The starting design was a helical minibinder of 65 residues, set against a transglycosylase SLT domain-containing protein from Vibrio through its second and fourth helices. All structures and binding outcomes described here were computed, and none was measured.

The target sequence, possibly a single domain of the protein: MYQPIIRASSEKWNVDASLIYAVIHVESYFNHTAQSPAYAYGLMQITEDGAAQEVAKRYRGGVSYSIQQIFDPTTNIDIGTAYLSILDTVYLRNIRDRNSRKLLVIAAYNCGLSNLMKYGFDTQSLSHLTFRVSQLTTEQLYVKLTKEFPIKETRNYVARVVEMQSRYLNR

The starting binder: MKKLDELFKNLTEENVDSAVYQILDMHLFDGISEEEVFKRAKKYLSGGLYELFSKRYYEIKKEFE

The two are predicted to dock like this:
């Protein structure tokens, strides 16, 4: 289901295909017409004023995506994967442990980087976030994000994406 | 429970795969047995749609294994 598109986006953005599969599974159950009450659209539940706007600003010279474009499976997966890459390689680049960085990327994809920093680490500063994360093992960070983080939706999201990624590792 | 019934009541050829992914999550995370899944599938689905669901269920389940 969508394997050629996922592979192409994985290669284009250097994001593990297993993570893309896991996000699609948790976000839409592979239903390309999914729409949430919060105006998230399609396979990776792309928001027009969030992930789509960020990707358009960085990679389209600021040219917005239409909602019709966002619903297209190829475009949807490209936007969502690009946004995962932005979180990983731009905002969270100083989190040197790859496994810890991935957990934060997953959490930020769901609740937003600002909310992750504010509610998880009581900061608005990426350098302060980096310092606080450096004091935790990946296992301690996992427990923090899945058991202690104040936003229940994000706790569940991180746990489910991590579990689903493990099931997609050989794809 | 009630969500499983509603999934089968609303099942179509077009949404069968998405429904299978949701049911597999219920099995994996909520402990709903495979026996319970197919008992309800027989209750709500006609022969052709039942056979399609069964085929897609095991094909998609194999991808998780």
């Amino acid at each position: 289901m969508y394997q050629p598109i996922i592979r192409a986006s994985s290669e284009k953005w250097n994001v593990d295909a297993s993570l893309i599969y896991a996000v699609i599974h948790v976000e839409s159950y592979f239903n390309h017409t999914a729409q949430s009450p919060a105006y998230a659209y399609g396979l990776m539940q792309i928001t027009e004023d969030g992930a789509a706007q960020e990707v358009a600003k960085r990679y389209r010279g600021g040219v917005s995506y239409s909602i019709q474009q966002i619903f297209d499976p190829t475009t949807n997966i490209d936007i969502g994967t690009a946004y995962l890459s932005i979180l990983d390689t731009v905002y969270l680049r100083n989190i040197r442990d790859r496994n810890s960085r991935k957990l934060l990327v997953i959490a930020a994809y769901n609740c937003g980087l600002s909310n992750l920093m504010k509610y998880g680490f009581d900061t608005q500063s990426l350098s302060h976030l980096t310092f606080r994360v450096s004091q935790l093992t990946t296992e301690q960070l996992y427990v923090k994000l899945t058991k202690e983080f104040p936003i229940k939706e994000t706790r569940n999201y991180v746990a489910r994406v991590v579990e689903m990624q493990s099931r997609y590792l050989n794809r | 429970m009630k969500k499983l019934d509603e999934l089968f009541k609303n099942l179509t050829e077009e949404n069968v795969d998405s429904a299978v992914y949701q049911i597999l999550d219920m099995h994996l995370f909520d402990g709903i047995s495979e026996e319970e899944v197919f008992k309800r599938a027989k209750k709500y689905l006609s022969g052709g749609l039942y056979e399609l669901f069964s085929k897609r269920y095991y094909e998609i389940k194999k991808e998780f294994e």

Helix 2 supplied most of the interface. Binder Asp17 lay against target Met1, and Ser18 hydrogen-bonded to the backbone of target Tyr29, a loop residue also touched by binder Gln22. Binder Tyr21 rested on target His25, Tyr29 and Phe30. Binder Asp25 sat against target His25 and Tyr29, hydrogen-bonded to both, and formed a salt bridge with target Arg160. Further along, binder Leu28 met target Arg167, and binder Phe29 covered the helical target residues Arg160, Glu163 and Met164. From helix 4, Glu63 made a salt bridge with target Arg171, while Phe64 leaned on target His25 and Tyr168.

## Mutant 1: E63K and F64K

Once E63K and F64K were introduced, the predicted interaction with the target weakened. The binder could no longer be placed reliably, so the new contacts were unknown. Lysines had replaced both the acidic partner of target Arg171 and the ring against His25 and Tyr168, and either change could have hurt. The starting design remained the current lead.

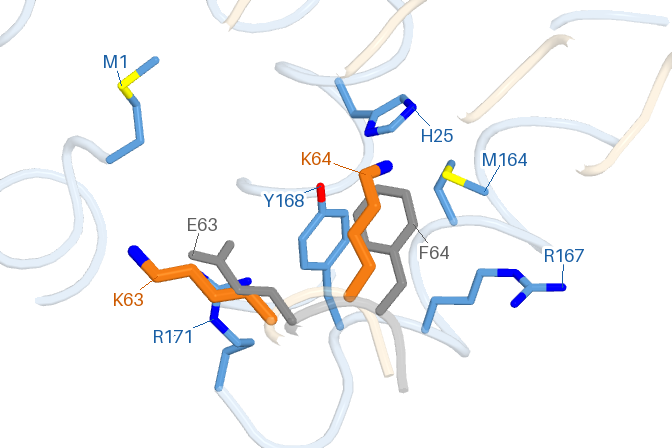
E63K and F64K overlaid on the earlier pose near target His25, Tyr168 and Arg171, with old side chains gray, new ones orange and target residues blue. In every panel, a dashed line is a polar contact in that particular model; the text follows the consensus of the predictions, so the two can differ.

## Mutant 2: S18Q and D25Y

When S18Q and D25Y were modeled, the complex was destabilized, and no dependable arrangement emerged. Glutamine may have been too long to reproduce the serine's hydrogen bond to the target Tyr29 backbone, and tyrosine lacked the charge that paired with target Arg160. The two effects could not be separated, and neither substitution was kept.

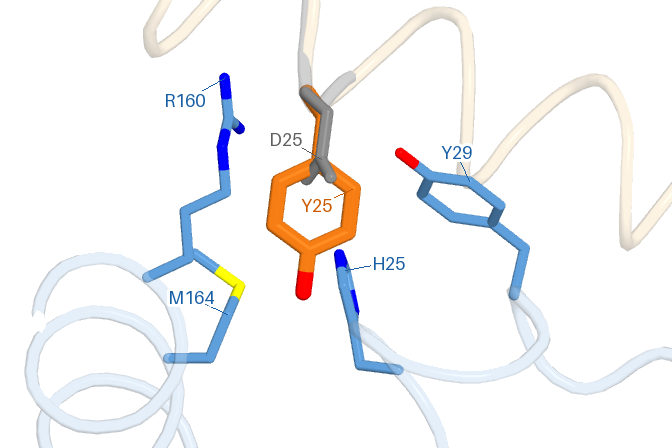
D25Y overlaid on the earlier pose, beside target His25, Tyr29 and Arg160.

## Mutant 3: F64L

Carrying F64L, the binder was predicted to bind the target far more readily. Where phenylalanine had touched target His25 and Tyr168, leucine nestled against Met164, Arg167 and Tyr168, and its backbone hydrogen-bonded to Arg167. The smaller, branched side chain apparently fitted this helical surface better than a flat ring.

Elsewhere, binder Asp30 gained a salt bridge to target Arg160, while Asp25 lost its close packing with target His25 and its hydrogen bond to Tyr29. This mutant became the current lead.

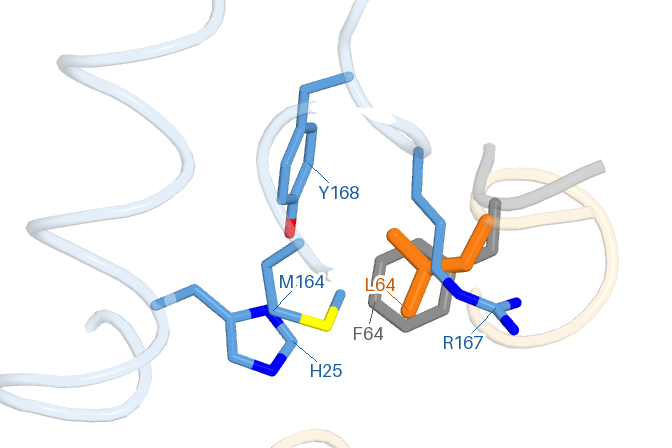
F64L among target His25, Met164, Arg167 and Tyr168.

## Mutant 4: E63K

The E63K variant was expected to bind the target far worse than the current lead. Glu63 had formed a salt bridge with target Arg171, and lysine put a positive charge in its place. Lost attraction, perhaps with added repulsion, was the likely cause, although the modeled complex was too uncertain to show it. Glu63 stayed.

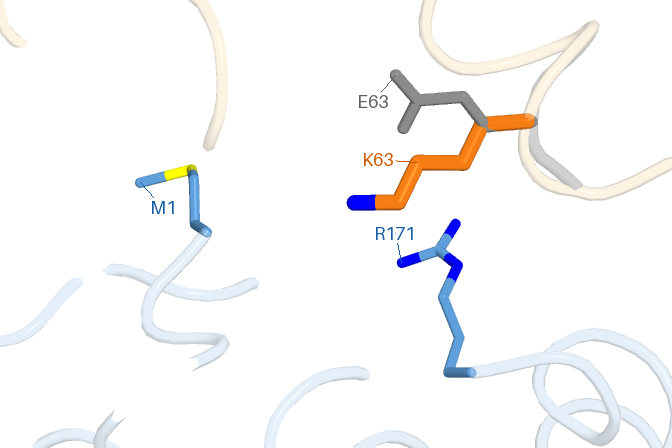
E63K overlaid on the earlier pose, with target Met1 and Arg171.

## Mutant 5: F29M

Once F29M was introduced, the computed interaction weakened. Methionine touched the same target residues as phenylalanine, namely Arg160, Glu163 and Met164, and binder Asp25 even recovered its hydrogen bond to target Tyr29. The contacts therefore did not explain the loss. Possibly a rigid ring covered these long side chains better than a flexible chain could. Phe29 was retained.

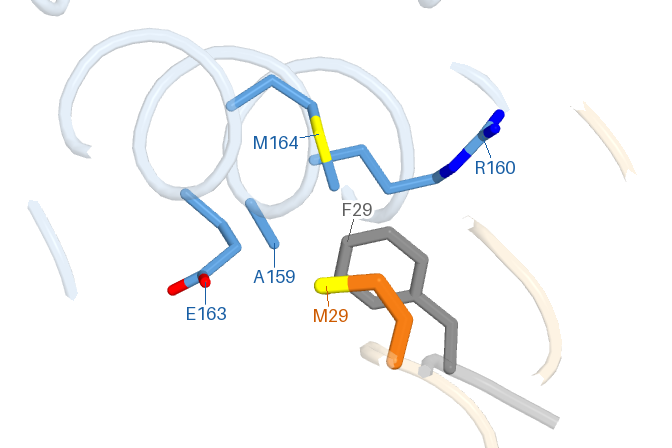
F29M beside target Arg160, Glu163 and Met164.

## Mutant 6: Y21T and L28I

When Y21T and L28I were modeled, the complex was stabilized. Both helix 2 positions kept their partners: Thr21 met target His25, Tyr29 and Phe30, and Ile28 met target Arg167. Between them, binder Asp25 regained its packing against target His25 and its hydrogen bond to Tyr29.

Less bulk at position 21 may have let the aspartate settle more snugly, but neither substitution was tested alone. Both joined F64L in the current lead.

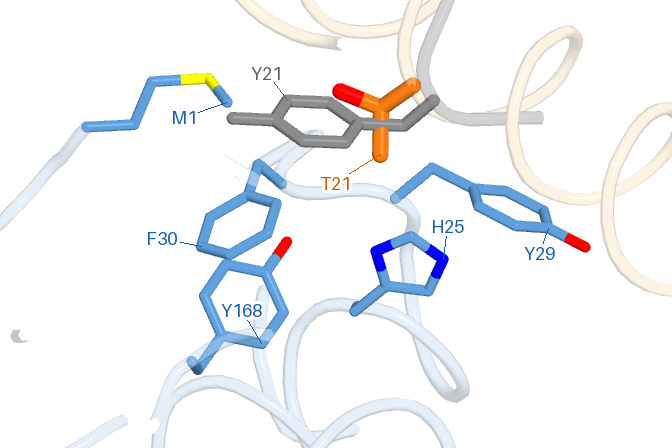
Y21T beside target His25, Tyr29 and Phe30.

## Mutant 7: D25Y

With D25Y, the binder was predicted to bind far less readily. Aspartate had tied together target His25, Tyr29 and Arg160 through hydrogen bonds and a salt bridge, whereas the tyrosine mutant found no convincing position. A large neutral ring probably could not stand in for a compact carboxylate. The current lead was unchanged.

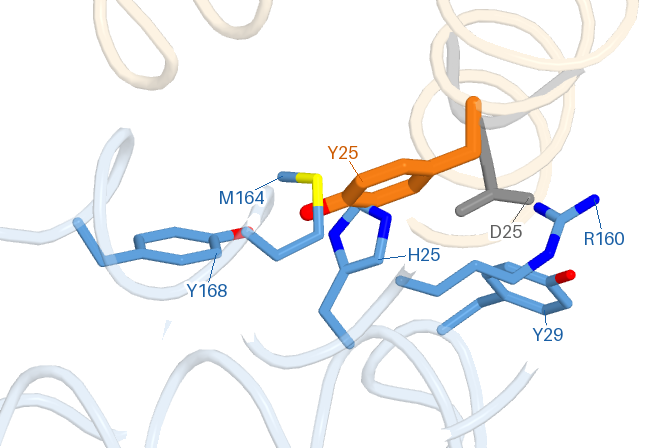
D25Y overlaid on the earlier pose, among target His25, Tyr29, Arg160 and Met164.

## Mutant 8: D25A and L64F

The variant with D25A and L64F was expected to bind far worse. The binder shifted on the target. Ala25, with no polar side chain to offer, simply lay against target Tyr29 and Phe30. Phe64 only grazed target Tyr168 and Arg171, giving up the leucine's hold on Met164 and Arg167.

Binder Ser18 also lost its hydrogen bond, Thr21 exchanged target His25 and Tyr29 for Tyr2, and Gln22 picked up target Phe30 and Asn31. These new contacts apparently could not make up for disturbing both helices, and the mutant was dropped.

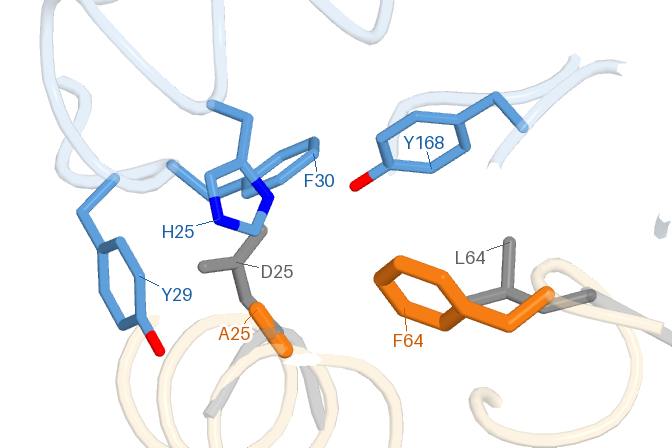
D25A and L64F with the old binder overlaid on the new pose, near target His25, Tyr29, Phe30 and Tyr168.

## Mutant 9: F29L and L64F

Once F29L and L64F were introduced, the predicted interaction weakened sharply, leaving no trustworthy contacts to inspect. Binder Phe29 and Leu64 had both touched target Met164. Swapping them preserved the binder's composition, so the loss suggested that shape at each site mattered beyond overall hydrophobicity. The swap was not carried forward.

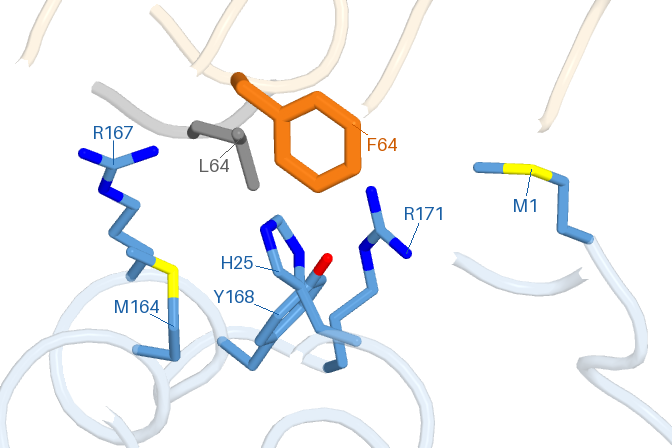
L64F near target Met164, Arg167, Tyr168 and Arg171.

## Mutant 10: D30E and L64Y

When D30E and L64Y were modeled, the complex was strongly destabilized and its geometry became uncertain. Binder Asp30 had no lasting target contact in the current lead, whereas Leu64 engaged target Met164, Arg167 and Tyr168. An aromatic ring at position 64 was thus the likelier cause, though a cost from the longer glutamate could not be excluded. Both were discarded.

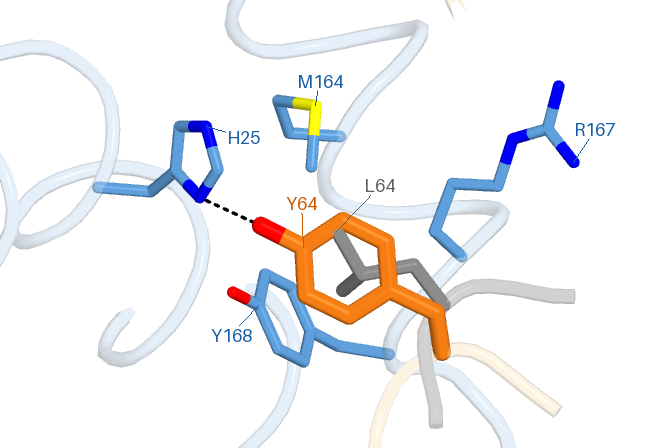
L64Y among target His25, Met164, Arg167 and Tyr168.

## Mutant 11: T21Y and D25S

Bearing T21Y and D25S, the binder was predicted to bind much less readily, and it could not be positioned with confidence. Tyrosine restored bulk near target His25, Tyr29 and Phe30, which earlier designs had accommodated. Serine removed the charge facing target Arg160, which seemed the more serious change, although this pair could not prove it. The current lead stood.

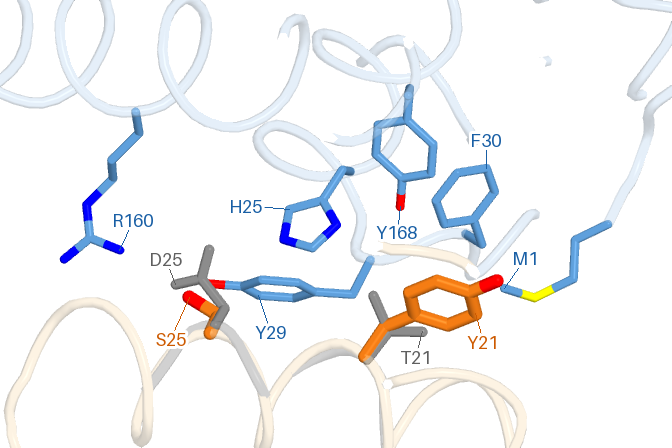
T21Y and D25S overlaid on the earlier pose, near target His25, Tyr29, Phe30 and Arg160.

## Mutant 12: D25V

The D25V variant was expected to bind far worse. Valine, though close to aspartate in size, could offer neither side-chain hydrogen bonds to target His25 and Tyr29 nor a salt bridge to Arg160. No reliable complex emerged, suggesting that a small side chain was not enough here. Asp25 was kept.

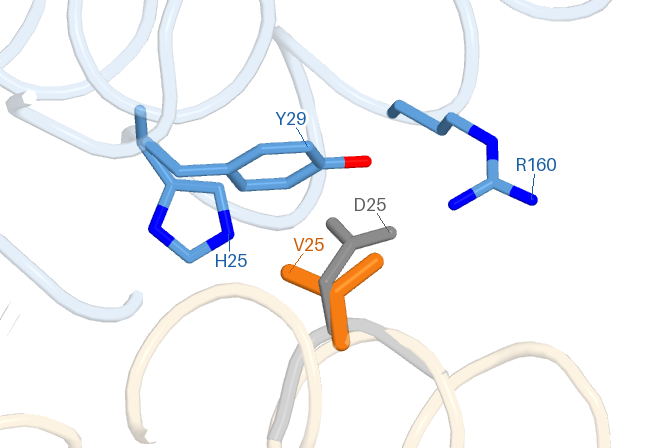
D25V overlaid on the earlier pose, beside target His25, Tyr29 and Arg160.

## Mutant 13: T21L and D25Y

Once T21L and D25Y were introduced, the computed interaction weakened greatly, and the binder's placement was unresolved. Both substitutions enlarged side chains that had faced target His25 and Tyr29. Since D25Y alone had already caused a large loss, little could be learned about leucine at position 21. Neither was adopted.

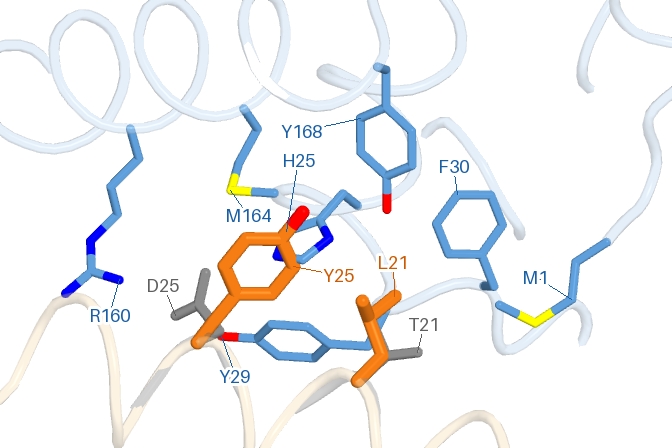
T21L and D25Y overlaid on the earlier pose, near target His25, Tyr29, Phe30 and Arg160.

## Mutant 14: S18M

When S18M was modeled, the complex was greatly destabilized. Serine's hydrogen bond to the backbone of target Tyr29 gave way to methionine resting against target Asn31, and binder Asp25 lost its packing with target His25. A short hydroxyl side chain probably pinned helix 2 to this loop in a way that a longer one could not. Ser18 stayed.

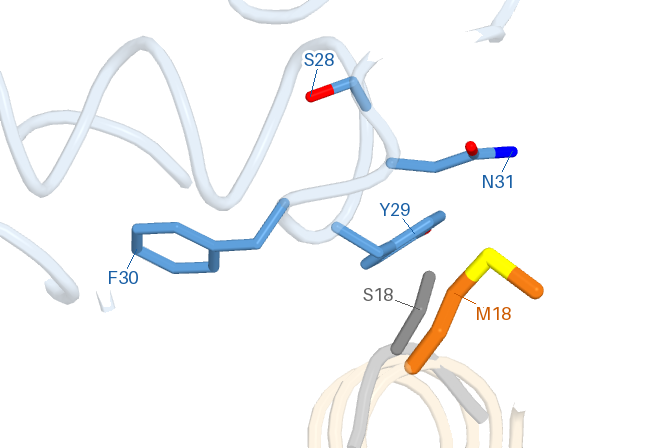
S18M beside target Ser28, Tyr29, Phe30 and Asn31.

## Mutant 15: L7V and H27Q

With L7V and H27Q, the binder was predicted to bind more readily. Neither position 7 in helix 1 nor position 27 in helix 2 touched the target consistently, before or after. Binder Ile28 gained contact with target Met164, while Leu64 stopped packing against target Arg167 but kept its backbone hydrogen bond there.

These changes did not clearly explain the gain, which may have come from a small adjustment within the binder's own fold. Both substitutions entered the current lead, their separate contributions unknown.

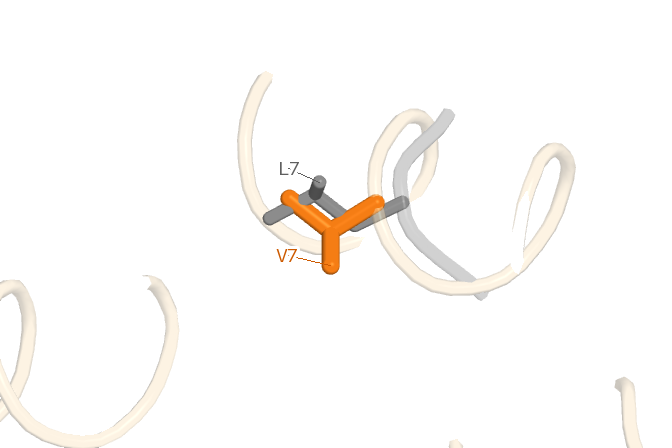
L7V, with no target residue close enough to be drawn.

## Mutant 16: Q22M and L64F

The variant with Q22M and L64F was expected to bind far worse, and its contacts could not be established. Methionine removed a polar amide beside target Tyr29, while phenylalanine replaced the leucine seated on target Met164 and Tyr168. The result agreed with the earlier preference for leucine, but left the effect of Q22M open. The pair was set aside.

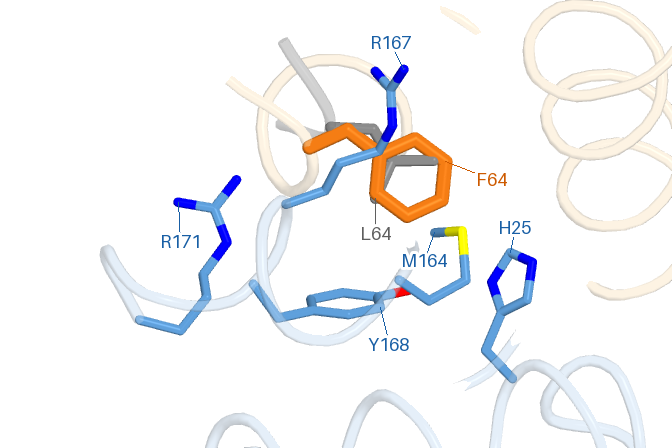
L64F near target His25, Met164, Arg167 and Tyr168.

## Mutant 17: D25S

Once D25S was introduced, the predicted interaction weakened sharply, with no well-defined binding arrangement. Serine could form hydrogen bonds in principle, but it was shorter than aspartate and uncharged. Polarity alone thus seemed insufficient to link target His25, Tyr29 and Arg160. The current lead kept its aspartate.

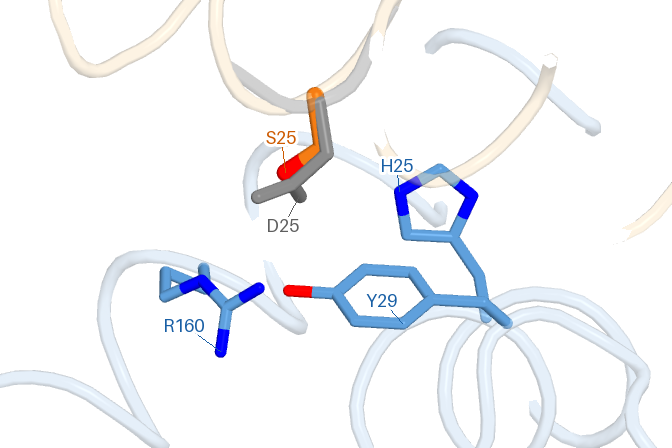
D25S overlaid on the earlier pose, beside target His25, Tyr29 and Arg160.

## The resulting design

The best design overall was mutant 15, which carried L7V, Y21T, H27Q, L28I and F64L. Its interface was modeled with confidence, and it was predicted to bind far better than the starting design.

Its sequence: MKKLDEVFKNLTEENVDSAVTQILDMQIFDGISEEEVFKRAKKYLSGGLYELFSKRYYEIKKELE

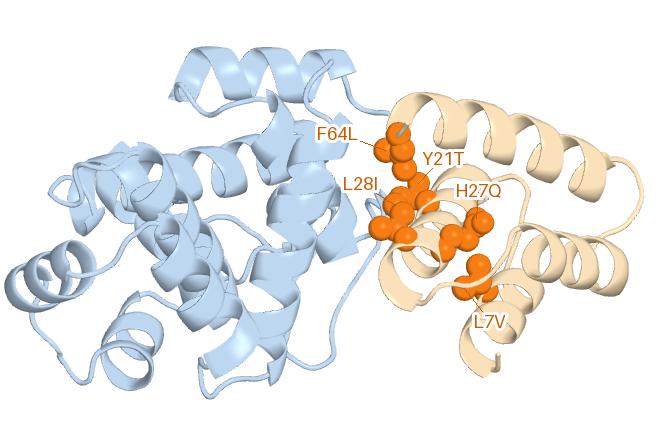
The whole final complex, with the target pale blue, the binder pale orange and the side chains that differ from the start shown as orange spheres.

## What the target favored

The predictions favored polar anchors matched closely to their partners. Binder position 25 called for aspartate against target His25, Tyr29 and Arg160, since tyrosine, valine and serine each cost a great deal alone. Position 18 favored a small hydrogen-bonding serine at the target Tyr29 backbone, and position 63 an acidic glutamate facing target Arg171.

Around target Met164, the predictions favored hydrophobic side chains of particular shapes: phenylalanine at binder position 29 and leucine at 64, the only substitution that helped when made alone. Thr21 with Ile28, and Val7 with Gln27, were supported only as pairs. The changes to avoid were removing the carboxylate at 25, reversing the charge at 63, lengthening the side chain at 18, giving up the ring at 29 and placing one at 64.